# Substitutions in an antibody Fv against a thiol-disulfide oxidoreductase

The target is a thiol-disulfide oxidoreductase from Actinomycetota, possibly one domain of a larger protein. The site spans helices, strands and loops, mostly in the N-terminal half, and mixes aromatic, polar and charged side chains.

Target sequence: MATSYLVFDGECGFCRKWVRHMRTWFRKHPTPIAYQSVDLLSFGLTADQCKEAVQFVSERGEISSGSDAAARVLITAGFPYSIAGWVMLAPGVSHIAQYAYKWVANNRQRFSGDPL

Starting Fv: VH: DVQLQESGPSLVKPSQTLSLTCSVTGDVDKDSYQSWIRKFPGNRLEYMGYVSRRGYADYNPSLKSRISITRDTSKNQYYLDLNSVTTEDTATYYCANLAQGYWGQGTLVTVSA VL: DIVLTQSPATLSVTPGNSVSLSCRASQSVEILLHWYQQKSHESPRLLIKYATRLASGIPSRFRGRGRGTRFRLSINSVETEDFGMYFCQQDTYEHTTFGGGTKLEIK

Predicted structure:
């Protein structure tokens, strides 16, 4: 890949809202794409992976999921956000962040059914 | 293996609704968006919109007030309705799965009194 | 909307020669830029996906390059079957748009 991507669920209003925030808050960010609009095999992903969590695909094709993907977005945004991103990837912290992310993702219906 | 085929009337009068059906056969990615695109005389392509697996649709803003794209999952069919057509809507209409690069053969629809 | 500007509008070439077609985006599309060929009375045919990836069954004389806002499609040693329209397409998460096309014709 010549750039980094954030692959998200285009049918998820919560996910679309966060993608919109990322684009407005950060001058530098990964290119957001809905998994429904791309050939997932070319990114090494499955639809089930993308339905469960957001996916970050690095310039070298390395995949980060869930909270690790969120951390990579912060790292891409640069200083000072990159500090938070690297902290989120630290051993132990990453496990806690993934657990929290998974809980939020599994309960996103409670947070919003709103179209963005 | 994958075939998309557009069907519907070839002639529509102004102010009427243009209705087209896209029938899909073969092993298409059901999670992909299903899109409609039209080609005007003069070879200009215009993206019209898509519908998702669960029926979420999004449209080209220039058409939003008069377009509807829907699906029937049990029949593997996708539908385009374009209201209040004018002669400027004369075009060849394609259904497509752009994620996988599959296109229908296209159907010419002429809007004429 | 992201506007794709293709140039030249028409390109005349003698078979055997090489050509390069340009597509320029009004804002960055990263590598989400794809190339299609459309011959008379046919549906568009995918040539290049993600700026540089050759689609299945497409001859190696086709090559895509570029990222961001500037993209090129090259055809080495044009064959008589290559004449027709060429479109670029972008599909970032907001809206898909197409370029105006380049007609490749025999000189």

Numbering is sequential along each chain and follows no antibody scheme. All structures and outcomes here are computed predictions, plausible but untested by experiment. Each mutant is compared with the parent, the best design so far.

## 1. Leucine in place of light-chain Tyr93

If leucine replaces light-chain Tyr93, the target is predicted to find the Fv an equally good partner. In CDR-L3, tyrosine rests against target Phe8, Val19, Arg23 and Pro32, while leucine reaches only Phe8. The ring's broader coverage appears dispensable, but the parent stays.

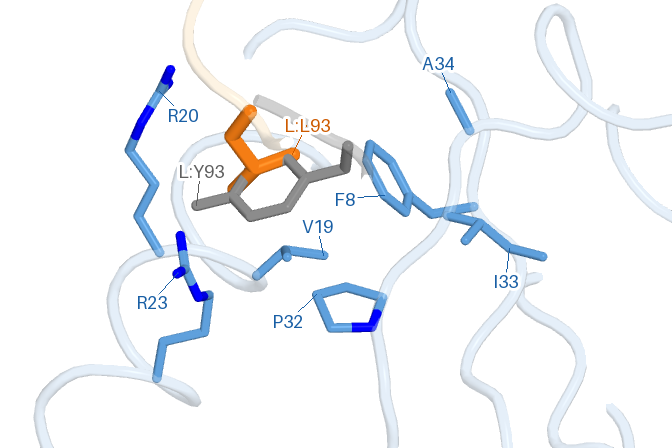
Leucine (orange) in place of light-chain Tyr93 (gray), with target residues including Phe8, Val19, Arg23 and Pro32 in blue. Here and below, any dashes link polar atoms that lie close in one sampled model; a bond that most other predictions lack is treated as absent in the text.

## 2. Histidine in place of light-chain Ile31, tryptophan in place of light-chain Tyr93

The modelled interaction with the light-chain His31 and Trp93 mutant is essentially unaffected. Position 31, in CDR-L1, shifts from target Tyr5 to Thr3, and tryptophan adds target Arg16 and Arg20 to tyrosine's contacts. The substitutions may be neutral or may cancel, and neither is kept.

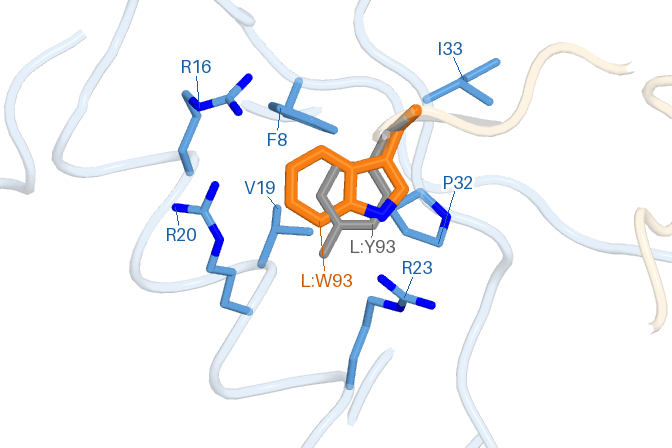
Tryptophan in place of light-chain Tyr93, with target Phe8, Arg16, Arg20 and Arg23.

## 3. Tryptophan in place of heavy-chain Ser52

Were the Fv to take on tryptophan at heavy-chain position 52, the expected result would be a large loss of binding. This CDR-H2 serine lies against target Glu11 and hydrogen-bonds to it. The mutant cannot be placed reliably on the target, perhaps because an indole is too bulky here.

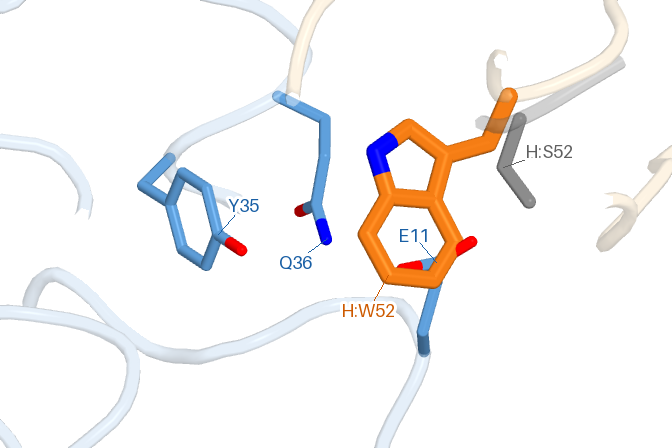
Tryptophan in place of heavy-chain Ser52, overlaid on the parent's pose, with target Glu11, Tyr35 and Gln36.

## 4. Phenylalanine in place of light-chain Leu32

With phenylalanine at light-chain position 32, the Fv is predicted to be a looser partner. The CDR-L1 leucine touches target Tyr5, and the ring extends to Ile33 and Phe43 as well. Among other changes, light-chain Tyr50 loses target Phe43, so the extra bulk may displace a neighbour.

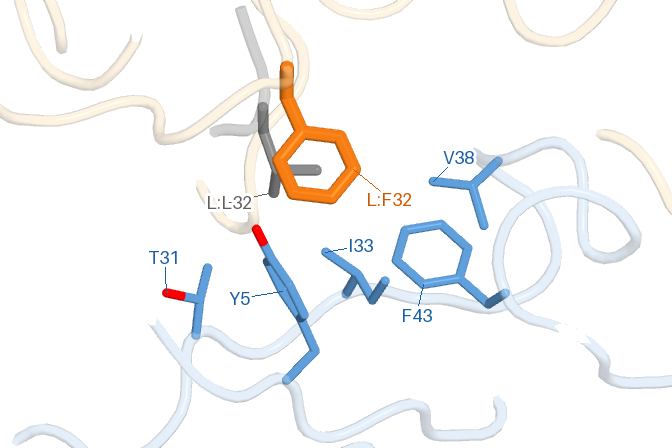
Phenylalanine in place of light-chain Leu32, with target Tyr5, Ile33 and Phe43.

## 5. Glutamine in place of light-chain Asp91

The computed interaction benefits from glutamine at light-chain position 91. The CDR-L3 aspartate only grazes target Ser37, whereas glutamine hydrogen-bonds to its backbone. Light-chain Lys49 also gains a salt bridge with target Asp39. A longer, neutral side chain able to donate hydrogen bonds plausibly suits this spot. This mutant becomes the parent.

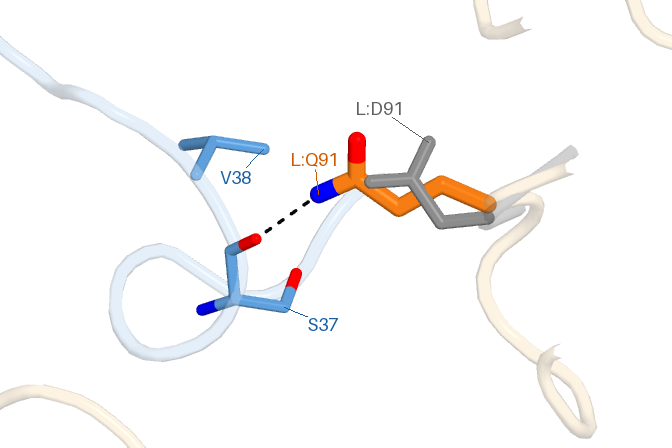
Glutamine in place of light-chain Asp91, with target Ser37 and Val38.

## 6. Leucine in place of heavy-chain Tyr33

Leucine at heavy-chain position 33 would bring a large loss of predicted binding. The CDR-H1 tyrosine covers target Ala34, Gln36 and Ser37. Leucine retains only Gln36, including their main-chain hydrogen bond, and heavy-chain Arg54 loses its backbone bond to target Glu11. The ring probably provides packing that leucine cannot match.

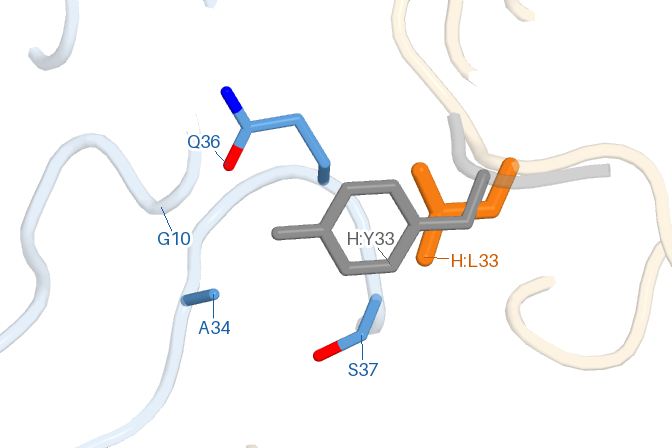
Leucine in place of heavy-chain Tyr33, with target Ala34, Gln36 and Ser37.

## 7. Methionine in place of light-chain Tyr50

If methionine is engineered into light-chain position 50, the target is expected to find its partner little changed. The CDR-L2 tyrosine bonds to the backbone of target Asp39 and leans on Ser42 and Phe43. Methionine keeps just the hydrophobic Phe43 contact, which may suffice. The parent retains tyrosine.

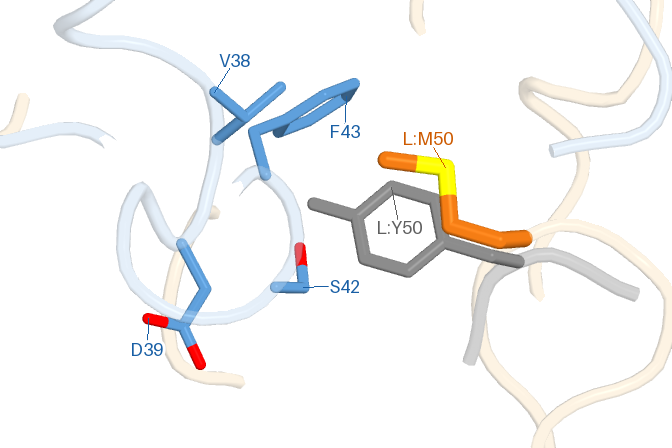
Methionine in place of light-chain Tyr50, with target Asp39, Ser42 and Phe43.

## 8. Lysine in place of heavy-chain Arg53

The predicted interaction with the heavy-chain Lys53 mutant is about the same. Either CDR-H2 residue bonds to target Glu11 through its own backbone and holds a positive charge near target Lys51. The swap likely preserves both the bond and any repulsion, and it is not adopted.

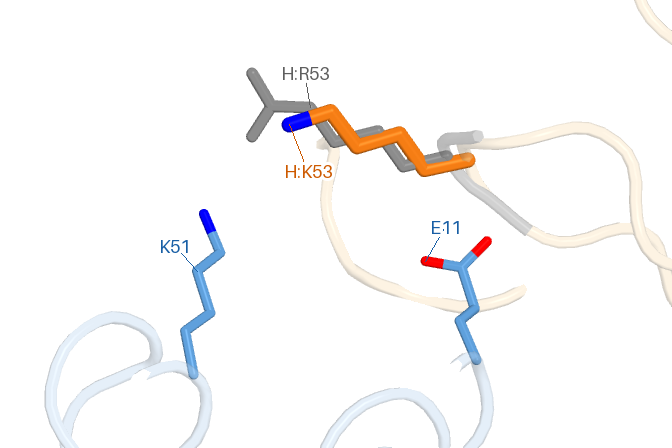
Lysine in place of heavy-chain Arg53, with target Glu11 and Lys51.

## 9. Alanine in place of light-chain Leu32

Were light-chain Leu32 cut back to alanine, modelled binding would weaken. Its contact with target Tyr5 disappears, as does the bond from light-chain Arg53 to the backbone of target Ser42. A methyl group seems too short to reach the aromatic ring.

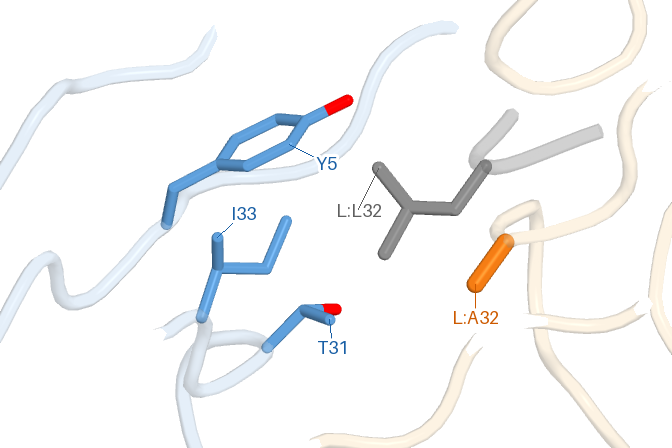
Alanine in place of light-chain Leu32, with target Tyr5, Thr31 and Ile33.

## 10. Glutamate in place of light-chain Leu32

Given glutamate at light-chain position 32, the Fv is expected to hold the target more loosely. Packing against target Tyr5 gives way to a hydrogen bond, and the backbone bond to target Ser42 is lost again. The new bond may not repay the cost of desolvating a carboxylate.

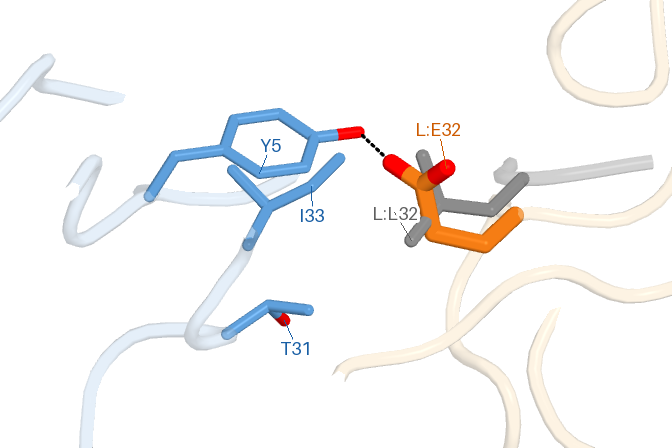
Glutamate in place of light-chain Leu32, with target Tyr5, Thr31 and Ile33.

## 11. Tyrosine in place of heavy-chain Arg54, phenylalanine in place of light-chain Tyr93

With heavy-chain Tyr54 and light-chain Phe93 together, the computed interaction suffers. In CDR-H2, arginine's salt bridge, backbone bond and packing with target Glu11 are exchanged for a hydrogen bond to target Lys51. Phenylalanine trades target Arg23 and Pro32 for Arg16 and Arg20. Position 93 has been tolerant, which points toward the lost Glu11 contacts, though neither substitution is tested alone.

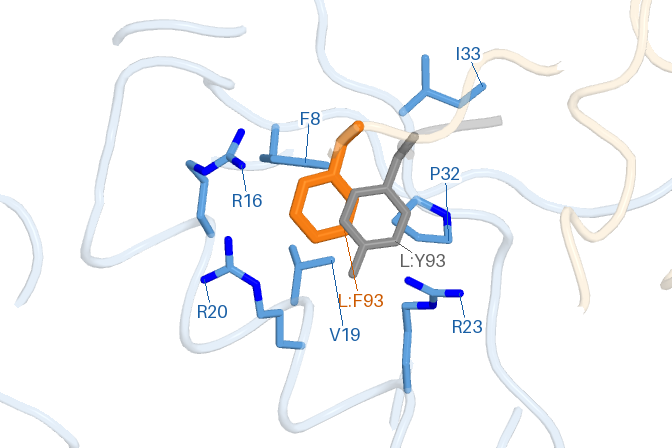
Phenylalanine in place of light-chain Tyr93, with target Phe8, Arg16, Val19 and Arg20.

## 12. Arginine in place of heavy-chain Gly55

Taking on arginine at heavy-chain position 55 would leave predicted binding much as it is. Both residues merely brush target Glu11 from CDR-H2. Light-chain Arg53 loses its bond to target Ser42 here too, suggesting that this loss alone does not explain the light-chain Leu32 mutants. Glycine stays.

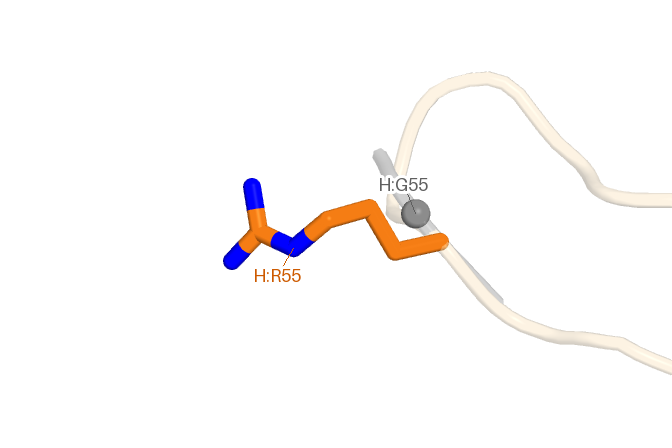
Arginine in place of heavy-chain Gly55, with no target residue near enough to draw.

## 13. Glutamine in place of light-chain Arg53, leucine in place of light-chain Tyr93

If light-chain Gln53 and Leu93 are introduced together, the target is predicted to find the Fv a tighter partner. In CDR-L2, glutamine bonds to the side chain of target Ser42, where arginine reaches its backbone. Leucine gives up target Val19 but keeps Phe8, Arg23 and Pro32. Since leucine alone is neutral in the starting design, the gain could come from glutamine, the pairing or the changed background. Both substitutions pass into the new parent.

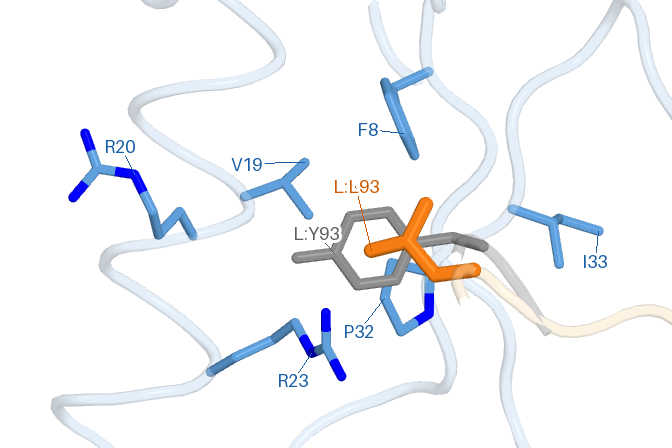
Leucine in place of light-chain Tyr93, with target Phe8, Val19, Arg23 and Pro32.

## 14. Tyrosine in place of heavy-chain Ala99

The modelled interaction with the heavy-chain Tyr99 mutant suffers badly. The CDR-H3 alanine nestles against target Ser37 and Val38, and with tyrosine no dependable arrangement of the complex emerges. A space that fits a methyl group probably cannot hold a ring.

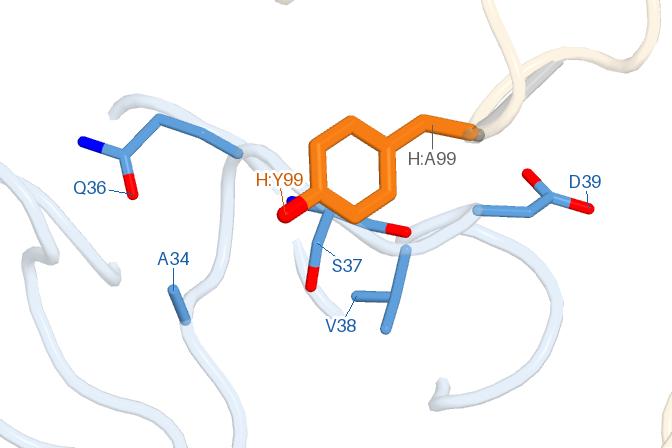
Tyrosine in place of heavy-chain Ala99, overlaid on the parent's pose, with target Gln36, Ser37 and Val38.

## 15. Asparagine in place of heavy-chain Asp31, arginine in place of heavy-chain Ser32

Were the heavy chain to take on Asn31 and Arg32, no real change in binding would be expected. In CDR-H1, position 31 loses target Tyr35 and the salt bridge with target Lys51. Arginine settles against target Tyr35 and Gln36, where serine scarcely reaches Gln36, while heavy-chain Tyr33 loses its main-chain bond. The new packing may offset these losses, but the parent stands.

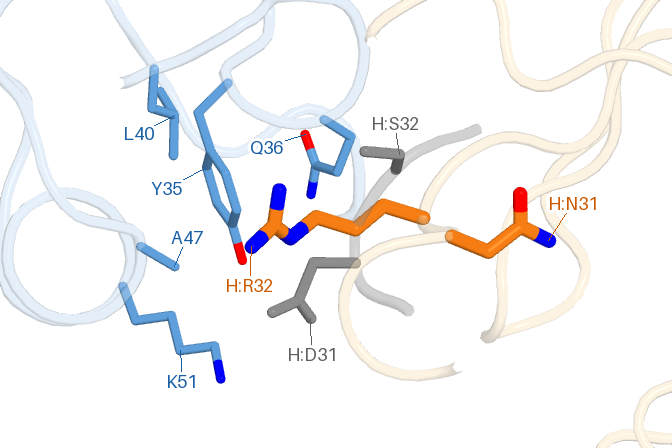
Asparagine and arginine in place of heavy-chain Asp31 and Ser32, with target Tyr35, Gln36 and Lys51.

## 16. Leucine in place of heavy-chain Asp31

With leucine at heavy-chain position 31, the Fv is computed to be a looser partner. The salt bridge with target Lys51 and the packing against target Tyr35 vanish, and leucine finds no lasting contact. This time nothing appears to compensate.

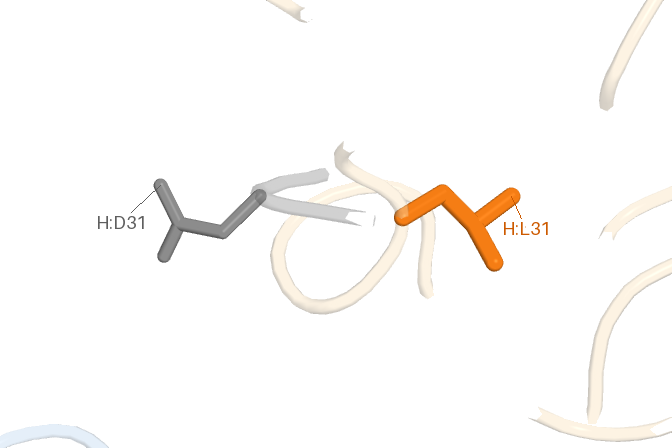
Leucine in place of heavy-chain Asp31, with the parent overlaid on the mutant's pose and no target residue near enough to draw.

## 17. Glycine in place of heavy-chain Ser52

The predicted interaction benefits from glycine at heavy-chain position 52. Target Glu11 loses the serine's hydrogen bond and its salt bridge with heavy-chain Arg54. In return it gains bonds from the backbones of heavy-chain Gly55 and Tyr56, plus packing from heavy-chain Tyr33. Removing the side chain seems to let the carboxylate settle among the loop's backbone amides, consistent with tryptophan's poor fit. Glycine is kept.

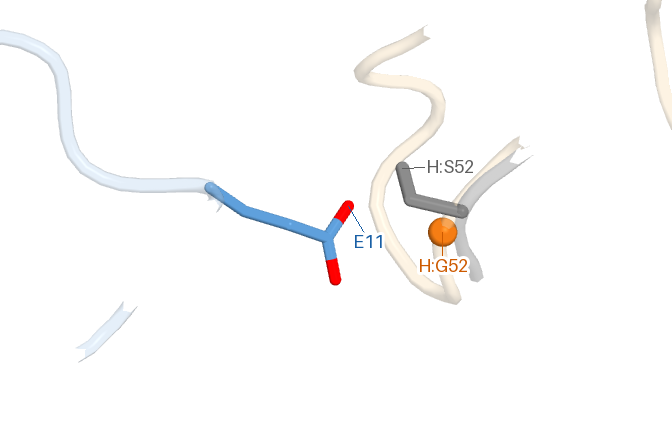
Glycine in place of heavy-chain Ser52, with target Glu11.

## The resulting design and what the target favors

The best design is mutant 17, carrying heavy-chain Gly52 and light-chain Gln53, Gln91 and Leu93. It is predicted to bind far better than the starting Fv, with moderate confidence in the modelled interface.

Final Fv: VH: DVQLQESGPSLVKPSQTLSLTCSVTGDVDKDSYQSWIRKFPGNRLEYMGYVGRRGYADYNPSLKSRISITRDTSKNQYYLDLNSVTTEDTATYYCANLAQGYWGQGTLVTVSA VL: DIVLTQSPATLSVTPGNSVSLSCRASQSVEILLHWYQQKSHESPRLLIKYATQLASGIPSRFRGRGRGTRFRLSINSVETEDFGMYFCQQQTLEHTTFGGGTKLEIK

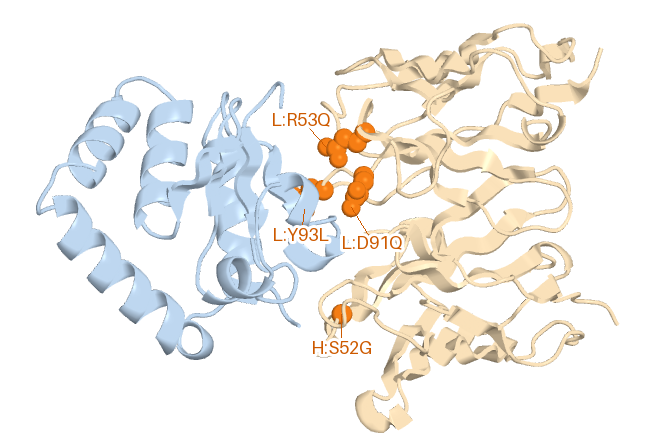
The whole final complex, with the target pale blue, the Fv pale orange and side chains that differ from the start as orange spheres.

On the heavy chain, the predictions favor a CDR-H2 backbone that cradles target Glu11, with glycine at 52 making room and Arg54 pairing with target Asp9. They also favor aromatic Tyr33 across target Ala34, Gln36 and Ser37, small Ala99 against target Ser37 and Val38, and acidic Asp31 opposite target Lys51.

On the light chain, they favor mid-sized, hydrophobic Leu32 on target Tyr5 and neutral Gln91 bonding to the backbone of target Ser37. Gln53 and Leu93 are supported as a pair, while positions 50 and 93 appear to tolerate different hydrophobic side chains.

The predictions argue against bulky rings at heavy-chain 52 or 99, leucine at heavy-chain 31 or 33, and a larger, much smaller or acidic residue at light-chain 32. Overall, they favor side chains sized to their space and well-placed backbone hydrogen bonds over simply touching more of the target.